# Reading an antibody interface with a bacterial hemoglobin

Our target was a hemoglobin from Bacteroidota: MTIQEINIVKRTWKLLRDVDPQLLGDVFYRRLFLTYPSVRPMFREPMTTQYHKFVDMLSLIVSRIDRPEEVMSEIAQLAQRHERYGVKPEHYPVVGETLLWTLEQGLGNQWNNDVKQAWEACYQTLVQAMLEKA

Our starting binder was an antibody Fv: VH: QVQLVQSGAEVKKPGSSVKVSCKASGGSFRKNGIHWVRQAPGQGLEWMGGIFPIFNTTDYNQRFKGRVTITADESTSTAYMELSSLRSEDTAVYYCARKEKRGDYYIILGYWGQGTLVTVSS VL: DIVMTQTPLSLSVTPGQPASISCRSSQSLLYSNGNNFLHWYLQKPGQSPQLLIYFASKRYSGVPDRFSGSGSGTDFTLKISRVEAEDVGVYYCMQNFQKPYTFGQGTKLEIK

Computed backbone of the complex, before any changes:
């Protein structure tokens, strides 16, 4: 990620950081299952706490995105836990689209193409790191 | 200081509807969820649902599905709860409550309104 | 739905004596970050509910230190080390781990 992309992600996340992570997770998963109902059977177990961890991990990554080496070990632990719970590589594009939608709704008029591109780069960095450590 | 001021008491006939308002002052209305909790006379507390203005989303207790509508008006910092097809057992005090953040902790029912008595009399 | 069961439903306590209220949930309220999504409220006569304890053990601002909360998972306890006259009311536990959010039945505390 570029320095400008990092700054955009940190700045826009600061606008959302007062929102309850449980609300963010709930909005995210409601959208995910509404738009991609074919993935719902994959989440048959009581894994709600694990999906809340996705929002918590995103907050951690954003807080340390300027020092990416410091978050790679946490990303690896997260990737191994997700693999044990059955999360597969084909889920990441669906999750990414849902994440960007959630951010767009929360940011409102602060959402533009530069913000979208920065968050896409942030998410692709996370996905690449998770795939490498799985 | 956060304050939640609710509309006044109402007496309603069975089969009608009631709409209770909750005006929030202090803090960000958009970022804080408003929940509705009711209490029948001499009874316990029951969560009815909530609205989250930042995402314009609502949640309802399935017990009230189809009868309760929760809305918000950001321009006036006011949430509304409308209960339709009223019955005598809907006689209760209706509370609004707002999220409070304390450090890293989110308390969904942190600040409470004064309550609104709705009496359904046949 | 997560069922919240309080015991006892009624307490009559001599001023200065301790009181203890139990709350049991039908499912664990423990989140992976170590927090229990269990909160205690007091409703004094004629008043709105007021928060006493949040996340099982954290005392809310302005709540006297004679109030304490403990427990984890499915079993929680609210303790009052020395009951005072202003402690009269109905005590509720509440969970917001899973929707619908649910309360215990309430425990009425009276002074004798």
């Amino acid at each position: 990620m570029t320095i400008q992309e990092i700054n955009i992600v940190k700045r826009t996340w600061k606008l959302l950081r007062d929102v309850d992570p449980q609300l963010l997770g709930d909005v995210f998963y409601r959208r995910l299952f509404l738009t991609y109902p074919s993935v719902r059977p994959m989440f048959r177990e009581p894994m709600t706490t694990q999906y809340h961890k996705f929002v918590d991990m995103l907050s951690l990554i954003v807080s340390r995105i300027d020092r990416p080496e410091e978050v790679m070990s946490e990303i690896a632990q997260l990737a191994q836990r997700h693999e044990r719970y059955g999360v597969k590589p084909e889920h990441y594009p669906v999750v990414g689209e849902t994440l960007l939608w959630t951010l767009e709704q929360g940011l409102g008029n602060q959402w533009n193409n530069d913000v979208k591109q920065a968050w896409e780069a942030c998410y692709q960095t996370l996905v690449q790191a998770m795939l490498e450590k799985a | 200081q956060v304050q939640l001021v609710q509309s006044g008491a109402e007496v309603k006939k069975p089969g009608s509807s009631v709409k209770v308002s909750c005006k929030a002052s202090g803090g960000s209305f958009r970022k804080n969820g408003i929940h509705w909790v009711r209490q029948a006379p001499g009874q316990g507390l029951e969560w009815m649902g909530g609205i989250f203005p930042i995402f314009n989303t609502t949640d309802y207790n399935q017990r009230f599905k189809g009868r309760v509508t929760i809305t918000a008006d950001e321009s006036t910092s006011t949430a509304y709860m409308e209960l339709s097809s009223l019955r005598s057992e809907d006689t209760a005090v209706y509370y609004c409550a707002r999220k409070e953040k304390r450090g890293d902790y989110y308390i969904i029912l942190g600040y409470w309104g004064q309550g609104t008595l709705v009496t359904v009399s046949s | 739905d997560i069922v919240m069961t309080q015991t006892p439903l009624s307490l009559s306590v001599t001023p200065g004596q301790p009181a203890s209220i139990s709350c049991r949930s039908s499912q664990s309220l423990l989140y992976s970050n170590g927090n229990n999504f269990l909160h205690w409220y007091l409703q004094k006569p004629g008043q709105s509910p007021q928060l006493l304890i949040y996340f099982a053990s954290k005392r809310y601002s302005g709540v006297p230190d004679r109030f304490s909360g403990s427990g984890s998972g499915t079993d929680f306890t609210l303790k009052i080390s020395r009951v005072e006259a202003e402690d009269v009311g109905v005590y509720y536990c509440m969970q917001n781990f899973q929707k619908p959010y649910t309360f215990g039945q309430g425990t009425k505390l009276e002074i004798k």

The site combined an acidic loop around Asp18 and Asp20 with a helical, largely hydrophobic patch formed by Leu23, Leu24, Val27 and Gly106. Asp26 and Arg30 bordered that patch, while Gln22 and a helical stretch around His52 faced the light chain. Numbering is sequential along each chain, and residues given without a chain belong to the target.

Every structure and outcome here was computed, and none was measured. Each mutant was built on the best design so far, the incumbent, and compared with it.

## The light-chain loops

The mutant with arginine in place of light-chain Lys99 underperformed the incumbent in predicted binding. In CDR-L3, the lysine had formed a salt bridge with Asp26 while lying near the target's positively charged Arg30. The mutant could not be placed reliably on the target, so we can only suspect that the larger cation suited this spot poorly.

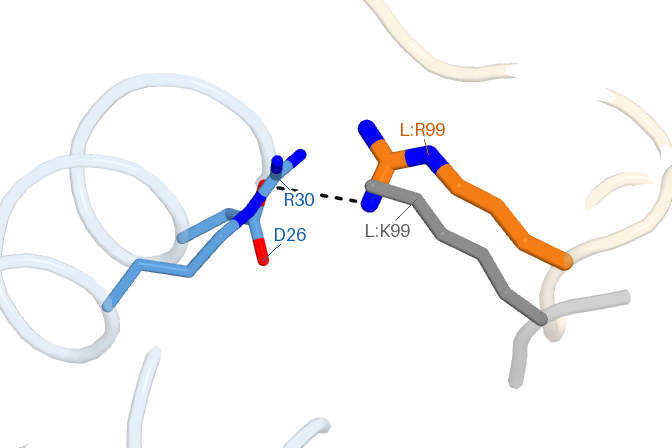
Arginine (orange) in place of light-chain Lys99 (gray), with the target's Asp26 and Arg30 (blue). In every panel, a dashed line is a polar contact in that particular model; a bond that most other predictions lack is treated as absent in the text.

Next came leucine in place of light-chain Tyr31, and the result was a tighter predicted binder, which became the incumbent. This CDR-L1 tyrosine had rested against His52 and hydrogen-bonded to Asp56. Leucine gave up that bond but touched Thr48 and Thr49 as well as His52, suggesting a closer fit to the helix. Elsewhere, heavy-chain Thr57 gained a hydrogen bond to the target's Arg30, and heavy-chain Lys99 lost one to the Asp18 backbone.

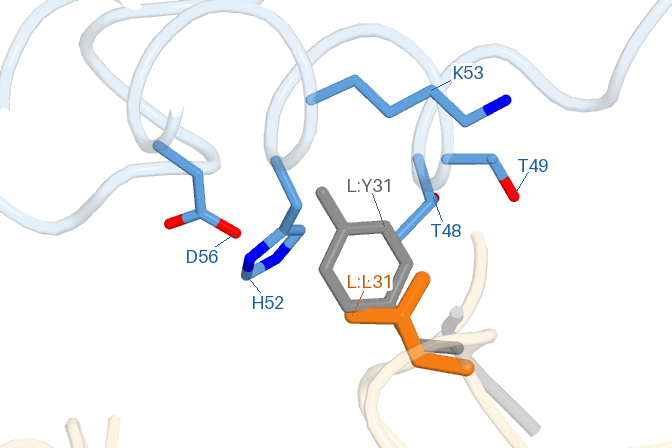
Leucine in place of light-chain Tyr31, with the target's Thr48, Thr49, His52 and Asp56.

With leucines in place of both heavy-chain Phe52 and light-chain Phe97, modelled binding dropped sharply. The heavy-chain ring had lain against Leu23, and the light-chain ring against Thr48. No dependable structure emerged. Leucine may have offered too little surface at either position, but we cannot divide the blame.

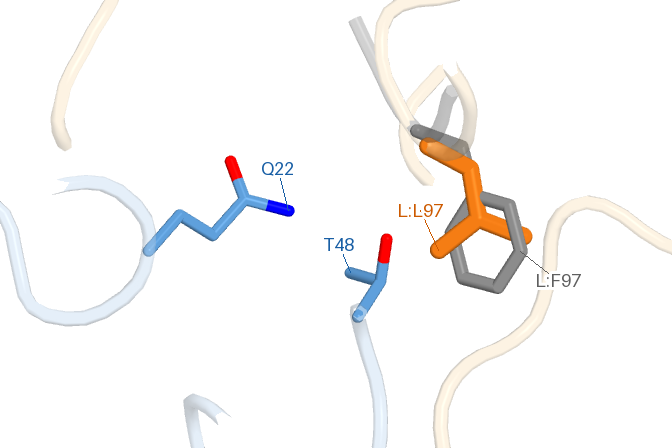
Leucine in place of light-chain Phe97, with the target's Gln22 and Thr48.

## The hydrophobic patch and the acidic loop

Tyrosine in place of heavy-chain Phe52, with valine in place of heavy-chain Thr57, was predicted to stabilize the complex, and both were carried forward. In CDR-H2, the tyrosine preserved the aromatic contact with Leu23. The valine surrendered threonine's hydrogen bond and only grazed the target's Val27 and Arg30. These contacts did not explain the gain.

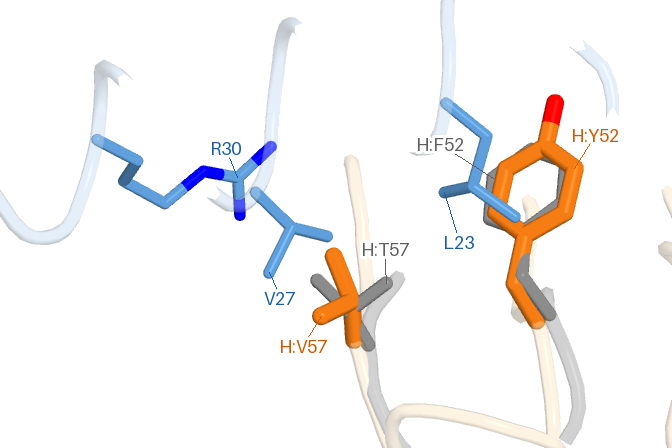
Tyrosine and valine in place of heavy-chain Phe52 and Thr57, with the target's Leu23, Val27 and Arg30.

It seemed that phenylalanine in place of heavy-chain Ile54, with serine in place of light-chain Asn96, left predicted affinity far lower. The phenylalanine still met Gly106, and the serine, like the asparagine, only brushed Gln22. Light-chain Phe37 lost its packing against Gln22, but so modest a change hardly accounted for the fall.

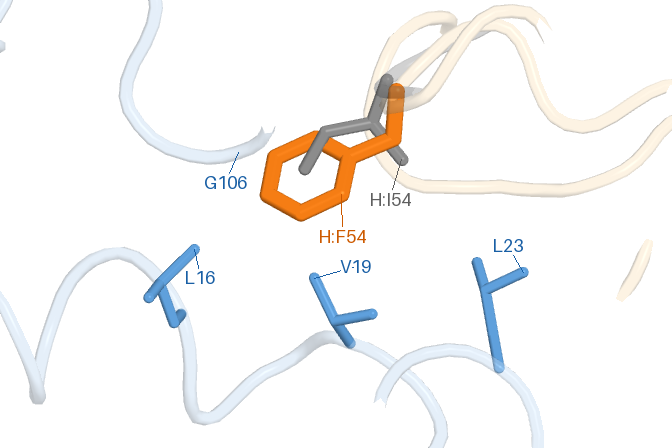
Phenylalanine in place of heavy-chain Ile54, with the target's Leu16, Val19, Leu23 and Gly106.

The mutant with proline in place of heavy-chain Lys101 fell far short of the incumbent in computed binding. This CDR-H3 lysine had lain along Asp18 and formed a salt bridge with it, whereas proline scarcely reached it. Proline both removes the charge and restricts the backbone, and either could have mattered.

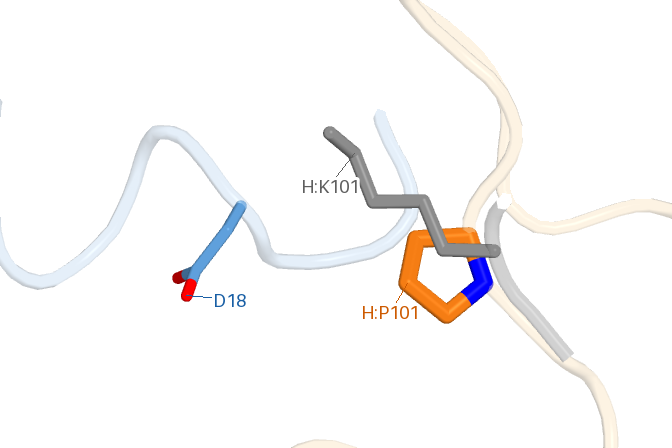
Proline in place of heavy-chain Lys101, with the target's Asp18.

## Around the target's Leu23 and Asp26

Tyrosine in place of heavy-chain Asp59 was evaluated with asparagine in place of light-chain Tyr101, giving a tighter predicted binder and a new incumbent. The aspartate had paired with the target's Arg30 but sat near the like charge of Asp26. Tyrosine instead packed against Leu23 and Asp26 and hydrogen-bonded to the latter, while light-chain Lys99 lost its salt bridge there. Relief of repulsion plausibly helped. Light-chain position 101 made no lasting contact either way, though it could have acted indirectly.

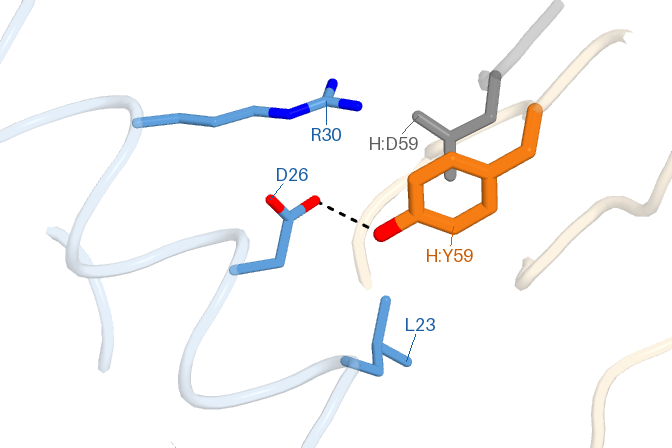
Tyrosine in place of heavy-chain Asp59, with the target's Leu23, Asp26 and Arg30.

Then came tyrosine in place of heavy-chain Val57, glycine in place of heavy-chain Ile108 and tryptophan in place of light-chain Phe97. Together they stabilized the modelled complex, and all were kept. Where valine had by now packed against Leu23 alone, tyrosine also reached the target's Asp26, Val27 and Arg30, hydrogen-bonding to both charged residues. Tryptophan preserved the packing and backbone hydrogen bond with Thr48, and glycine gave up a faint contact with Asp20. At the acidic loop, heavy-chain Lys31 and Lys99 gained salt bridges to Asp18 and Asp20 respectively, while heavy-chain Lys101 traded its bridge for a hydrogen bond to the Asp18 backbone. No single mutation could claim the credit.

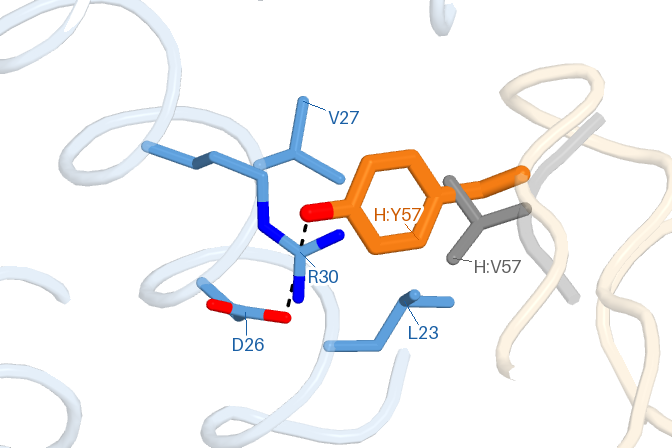
Tyrosine in place of heavy-chain Val57, with the target's Leu23, Asp26, Val27 and Arg30.

Histidine in place of heavy-chain Tyr59 appeared to leave predicted affinity about where it was, so tyrosine stayed. Histidine lost the contacts with Leu23 and Asp26 and only skimmed the target's Arg30, which gained a hydrogen bond from the backbone of heavy-chain Thr58. Perhaps that bond compensated, or perhaps avoiding a negative charge here mattered more than tyrosine's particular contacts.

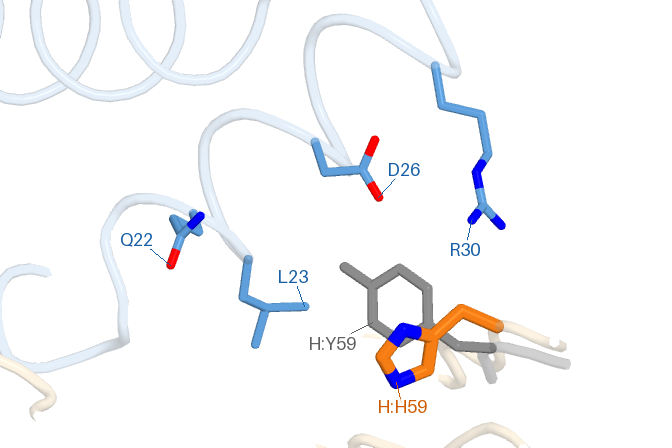
Histidine in place of heavy-chain Tyr59, with the target's Gln22, Leu23, Asp26 and Arg30.

The mutant with leucine in place of heavy-chain Phe55 and threonine in place of light-chain Trp97 greatly underperformed the incumbent in predicted binding. The phenylalanine had spanned Leu23, Leu24, Val27, Gln105 and Gly106. Leucine no longer reached Leu24, and threonine lost the packing and backbone bond at Thr48. Light-chain packing against His52 and Gln22 also disappeared, and new contacts with Val19 and Thr49 evidently did not compensate. Either missing ring could have been responsible.

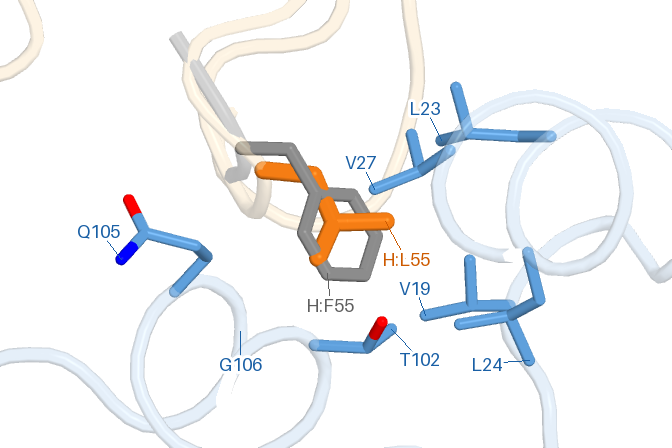
Leucine in place of heavy-chain Phe55, with the target's Leu23, Leu24, Val27, Gln105 and Gly106.

With aspartate in place of heavy-chain Phe55 and isoleucine in place of heavy-chain Tyr59, modelled binding fell steeply. The resulting arrangement was too uncertain to interpret. Burying a carboxylate among Leu23, Leu24 and Val27 would probably be costly, although isoleucine also lacked the hydroxyl that could bond to Asp26.

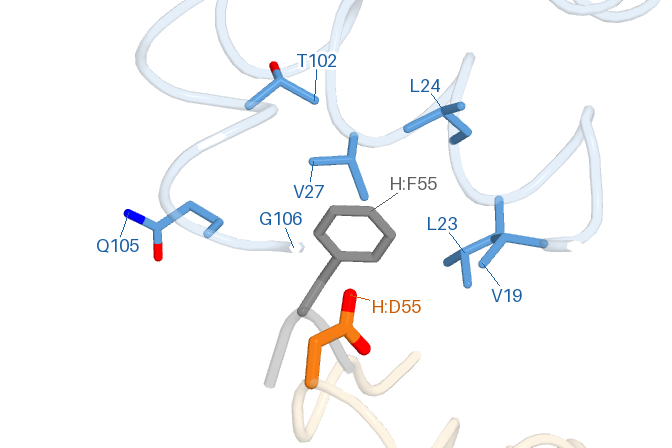
Aspartate in place of heavy-chain Phe55, overlaid on the incumbent's pose beside the target's Leu23, Leu24 and Val27.

Valine in place of heavy-chain Tyr57, with glutamine in place of heavy-chain Glu100, left the predicted stability of the complex essentially unchanged, and the incumbent remained. Tyrosine's broad packing and hydrogen bonds gave way to a glancing contact with Val27. Neither glutamate nor glutamine engaged the target steadily. Unless glutamine compensated indirectly, the tyrosine contributed less than its contacts suggested.

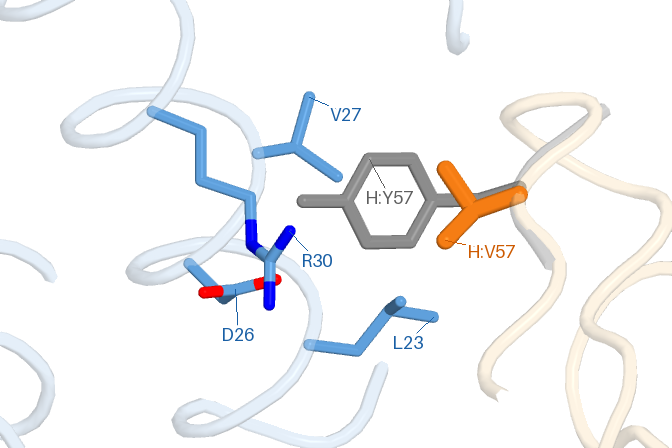
Valine in place of heavy-chain Tyr57, with the target's Leu23, Asp26, Val27 and Arg30.

## Around the target's Gln22 and Thr48

It seemed that isoleucine in place of light-chain Phe37 left computed affinity lower. The CDR-L1 ring had pressed against Gln22, while isoleucine made only marginal contact with Gln22, Thr48 and His52. A flat aromatic face probably suited the glutamine better than a shorter, branched side chain did.

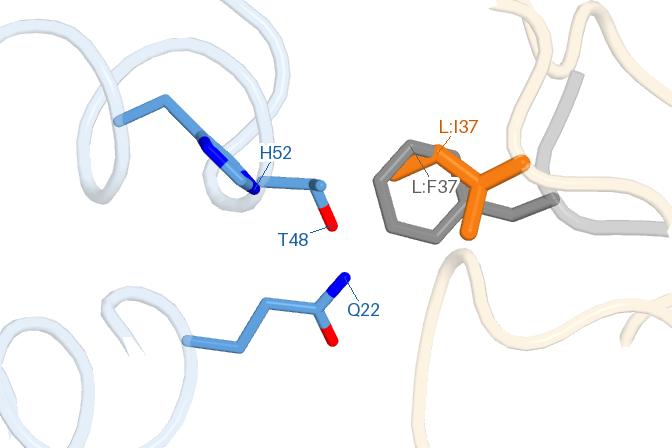
Isoleucine in place of light-chain Phe37, with the target's Gln22, Thr48 and His52.

The mutant with isoleucine in place of heavy-chain Tyr57 and leucine in place of light-chain Trp97 trailed the incumbent in predicted binding. Isoleucine only grazed tyrosine's former partners. Leucine still touched Thr48 but lost the backbone hydrogen bond, and light-chain Phe37 slipped off Gln22. Since valine had been tolerated at heavy-chain position 57, the light-chain mutation was the likelier cause, though it was not isolated.

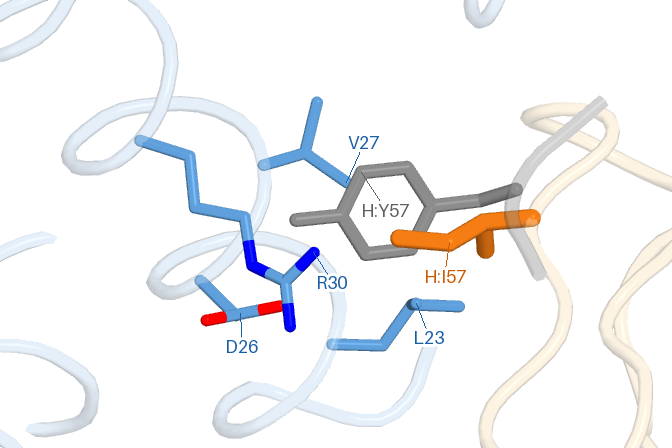
Isoleucine in place of heavy-chain Tyr57, with the target's Leu23, Asp26, Val27 and Arg30.

## Across the site

Next under evaluation were asparagine in place of heavy-chain Lys31, glycine in place of heavy-chain Tyr52 and aspartate in place of light-chain Trp97, which gave a far looser predicted binder. The CDR-H1 lysine had engaged Leu15, Asp18 and Val19, the tyrosine Leu23, and the tryptophan Thr48. Without a trustworthy structure, we can only infer that some or all of these supports were missed.

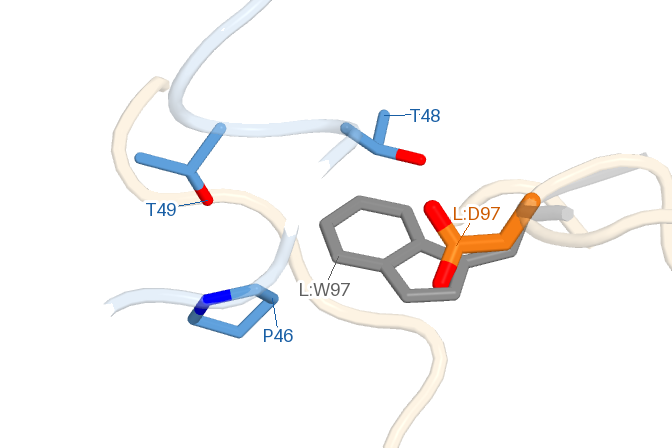
Aspartate in place of light-chain Trp97, overlaid on the incumbent's pose beside the target's Pro46, Thr48 and Thr49.

With glycine in place of heavy-chain Ile54, isoleucine in place of heavy-chain Tyr57 and phenylalanine in place of heavy-chain Ile107, modelled binding plunged. The mutant found no convincing placement. Glycine removed the side chain that had covered Gly106 and may have loosened CDR-H2, which also lost its tyrosine at position 57. Heavy-chain Ile107 had made no persistent target contact, but a ring there might have disturbed CDR-H3.

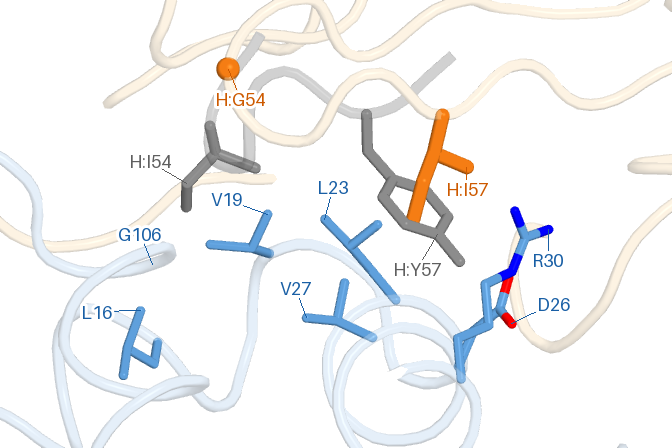
Glycine and isoleucine in place of heavy-chain Ile54 and Tyr57, with the target's Leu23, Asp26, Arg30 and Gly106.

Valine in place of heavy-chain Tyr52, arginine in place of heavy-chain Tyr106 and tyrosine in place of light-chain Leu31 were together predicted to destabilize the complex severely. Heavy-chain Tyr106 had lain across Val19 and Asp20 and bonded to the Asp18 backbone, while the other two residues had met Leu23 and His52. The new contacts could not be established. Any attraction between arginine and the acidic loop was apparently outweighed.

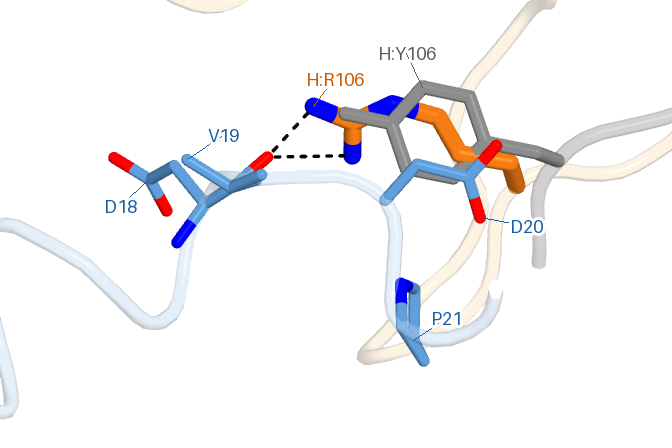
Arginine in place of heavy-chain Tyr106, with the target's Asp18, Val19, Asp20 and Pro21.

## The whole interface

The best design was the incumbent formed when heavy-chain Tyr57, heavy-chain Gly108 and light-chain Trp97 arrived together. It also carried heavy-chain Tyr52 and Tyr59 and light-chain Leu31 and Asn101. Its interface was confidently modelled, and its predicted binding far exceeded that of the start.

Its sequence was: VH: QVQLVQSGAEVKKPGSSVKVSCKASGGSFRKNGIHWVRQAPGQGLEWMGGIYPIFNYTYYNQRFKGRVTITADESTSTAYMELSSLRSEDTAVYYCARKEKRGDYYIGLGYWGQGTLVTVSS VL: DIVMTQTPLSLSVTPGQPASISCRSSQSLLLSNGNNFLHWYLQKPGQSPQLLIYFASKRYSGVPDRFSGSGSGTDFTLKISRVEAEDVGVYYCMQNWQKPNTFGQGTKLEIK

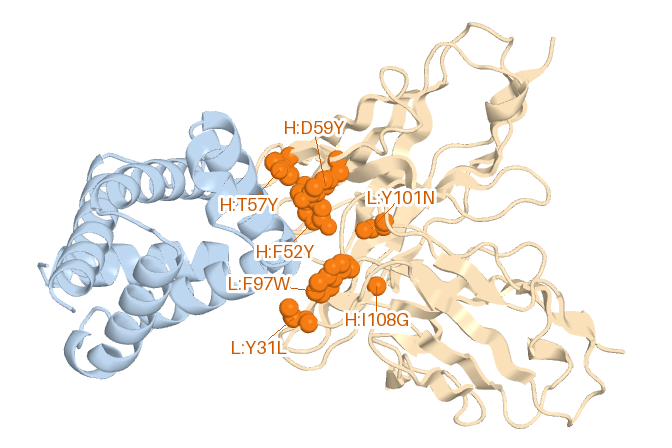
The whole final complex, with the target pale blue, the binder pale orange and side chains differing from the start as orange spheres.

So what did this target want? At the hydrophobic patch, the predictions favored heavy-chain Phe55, flanked by an aromatic at position 52 and isoleucine at 54. Beside Asp26, they favored tyrosine or histidine at heavy-chain position 59, while heavy-chain position 57 appeared to accept tyrosine or valine. At the acidic loop, the preferred design offered heavy-chain Lys31, Lys99, Lys101 and Tyr106. From the light chain, the predictions favored Leu31 against His52, Phe37 against Gln22 and a large aromatic at position 97 against Thr48.

Single mutations argued against proline at heavy-chain position 101, isoleucine at light-chain position 37 and arginine at light-chain position 99. The broader advice rested on combined mutations and was less certain: the predictions favored keeping the rings at heavy-chain positions 52 and 55 and light-chain position 97, and avoiding smaller or acidic side chains in their place.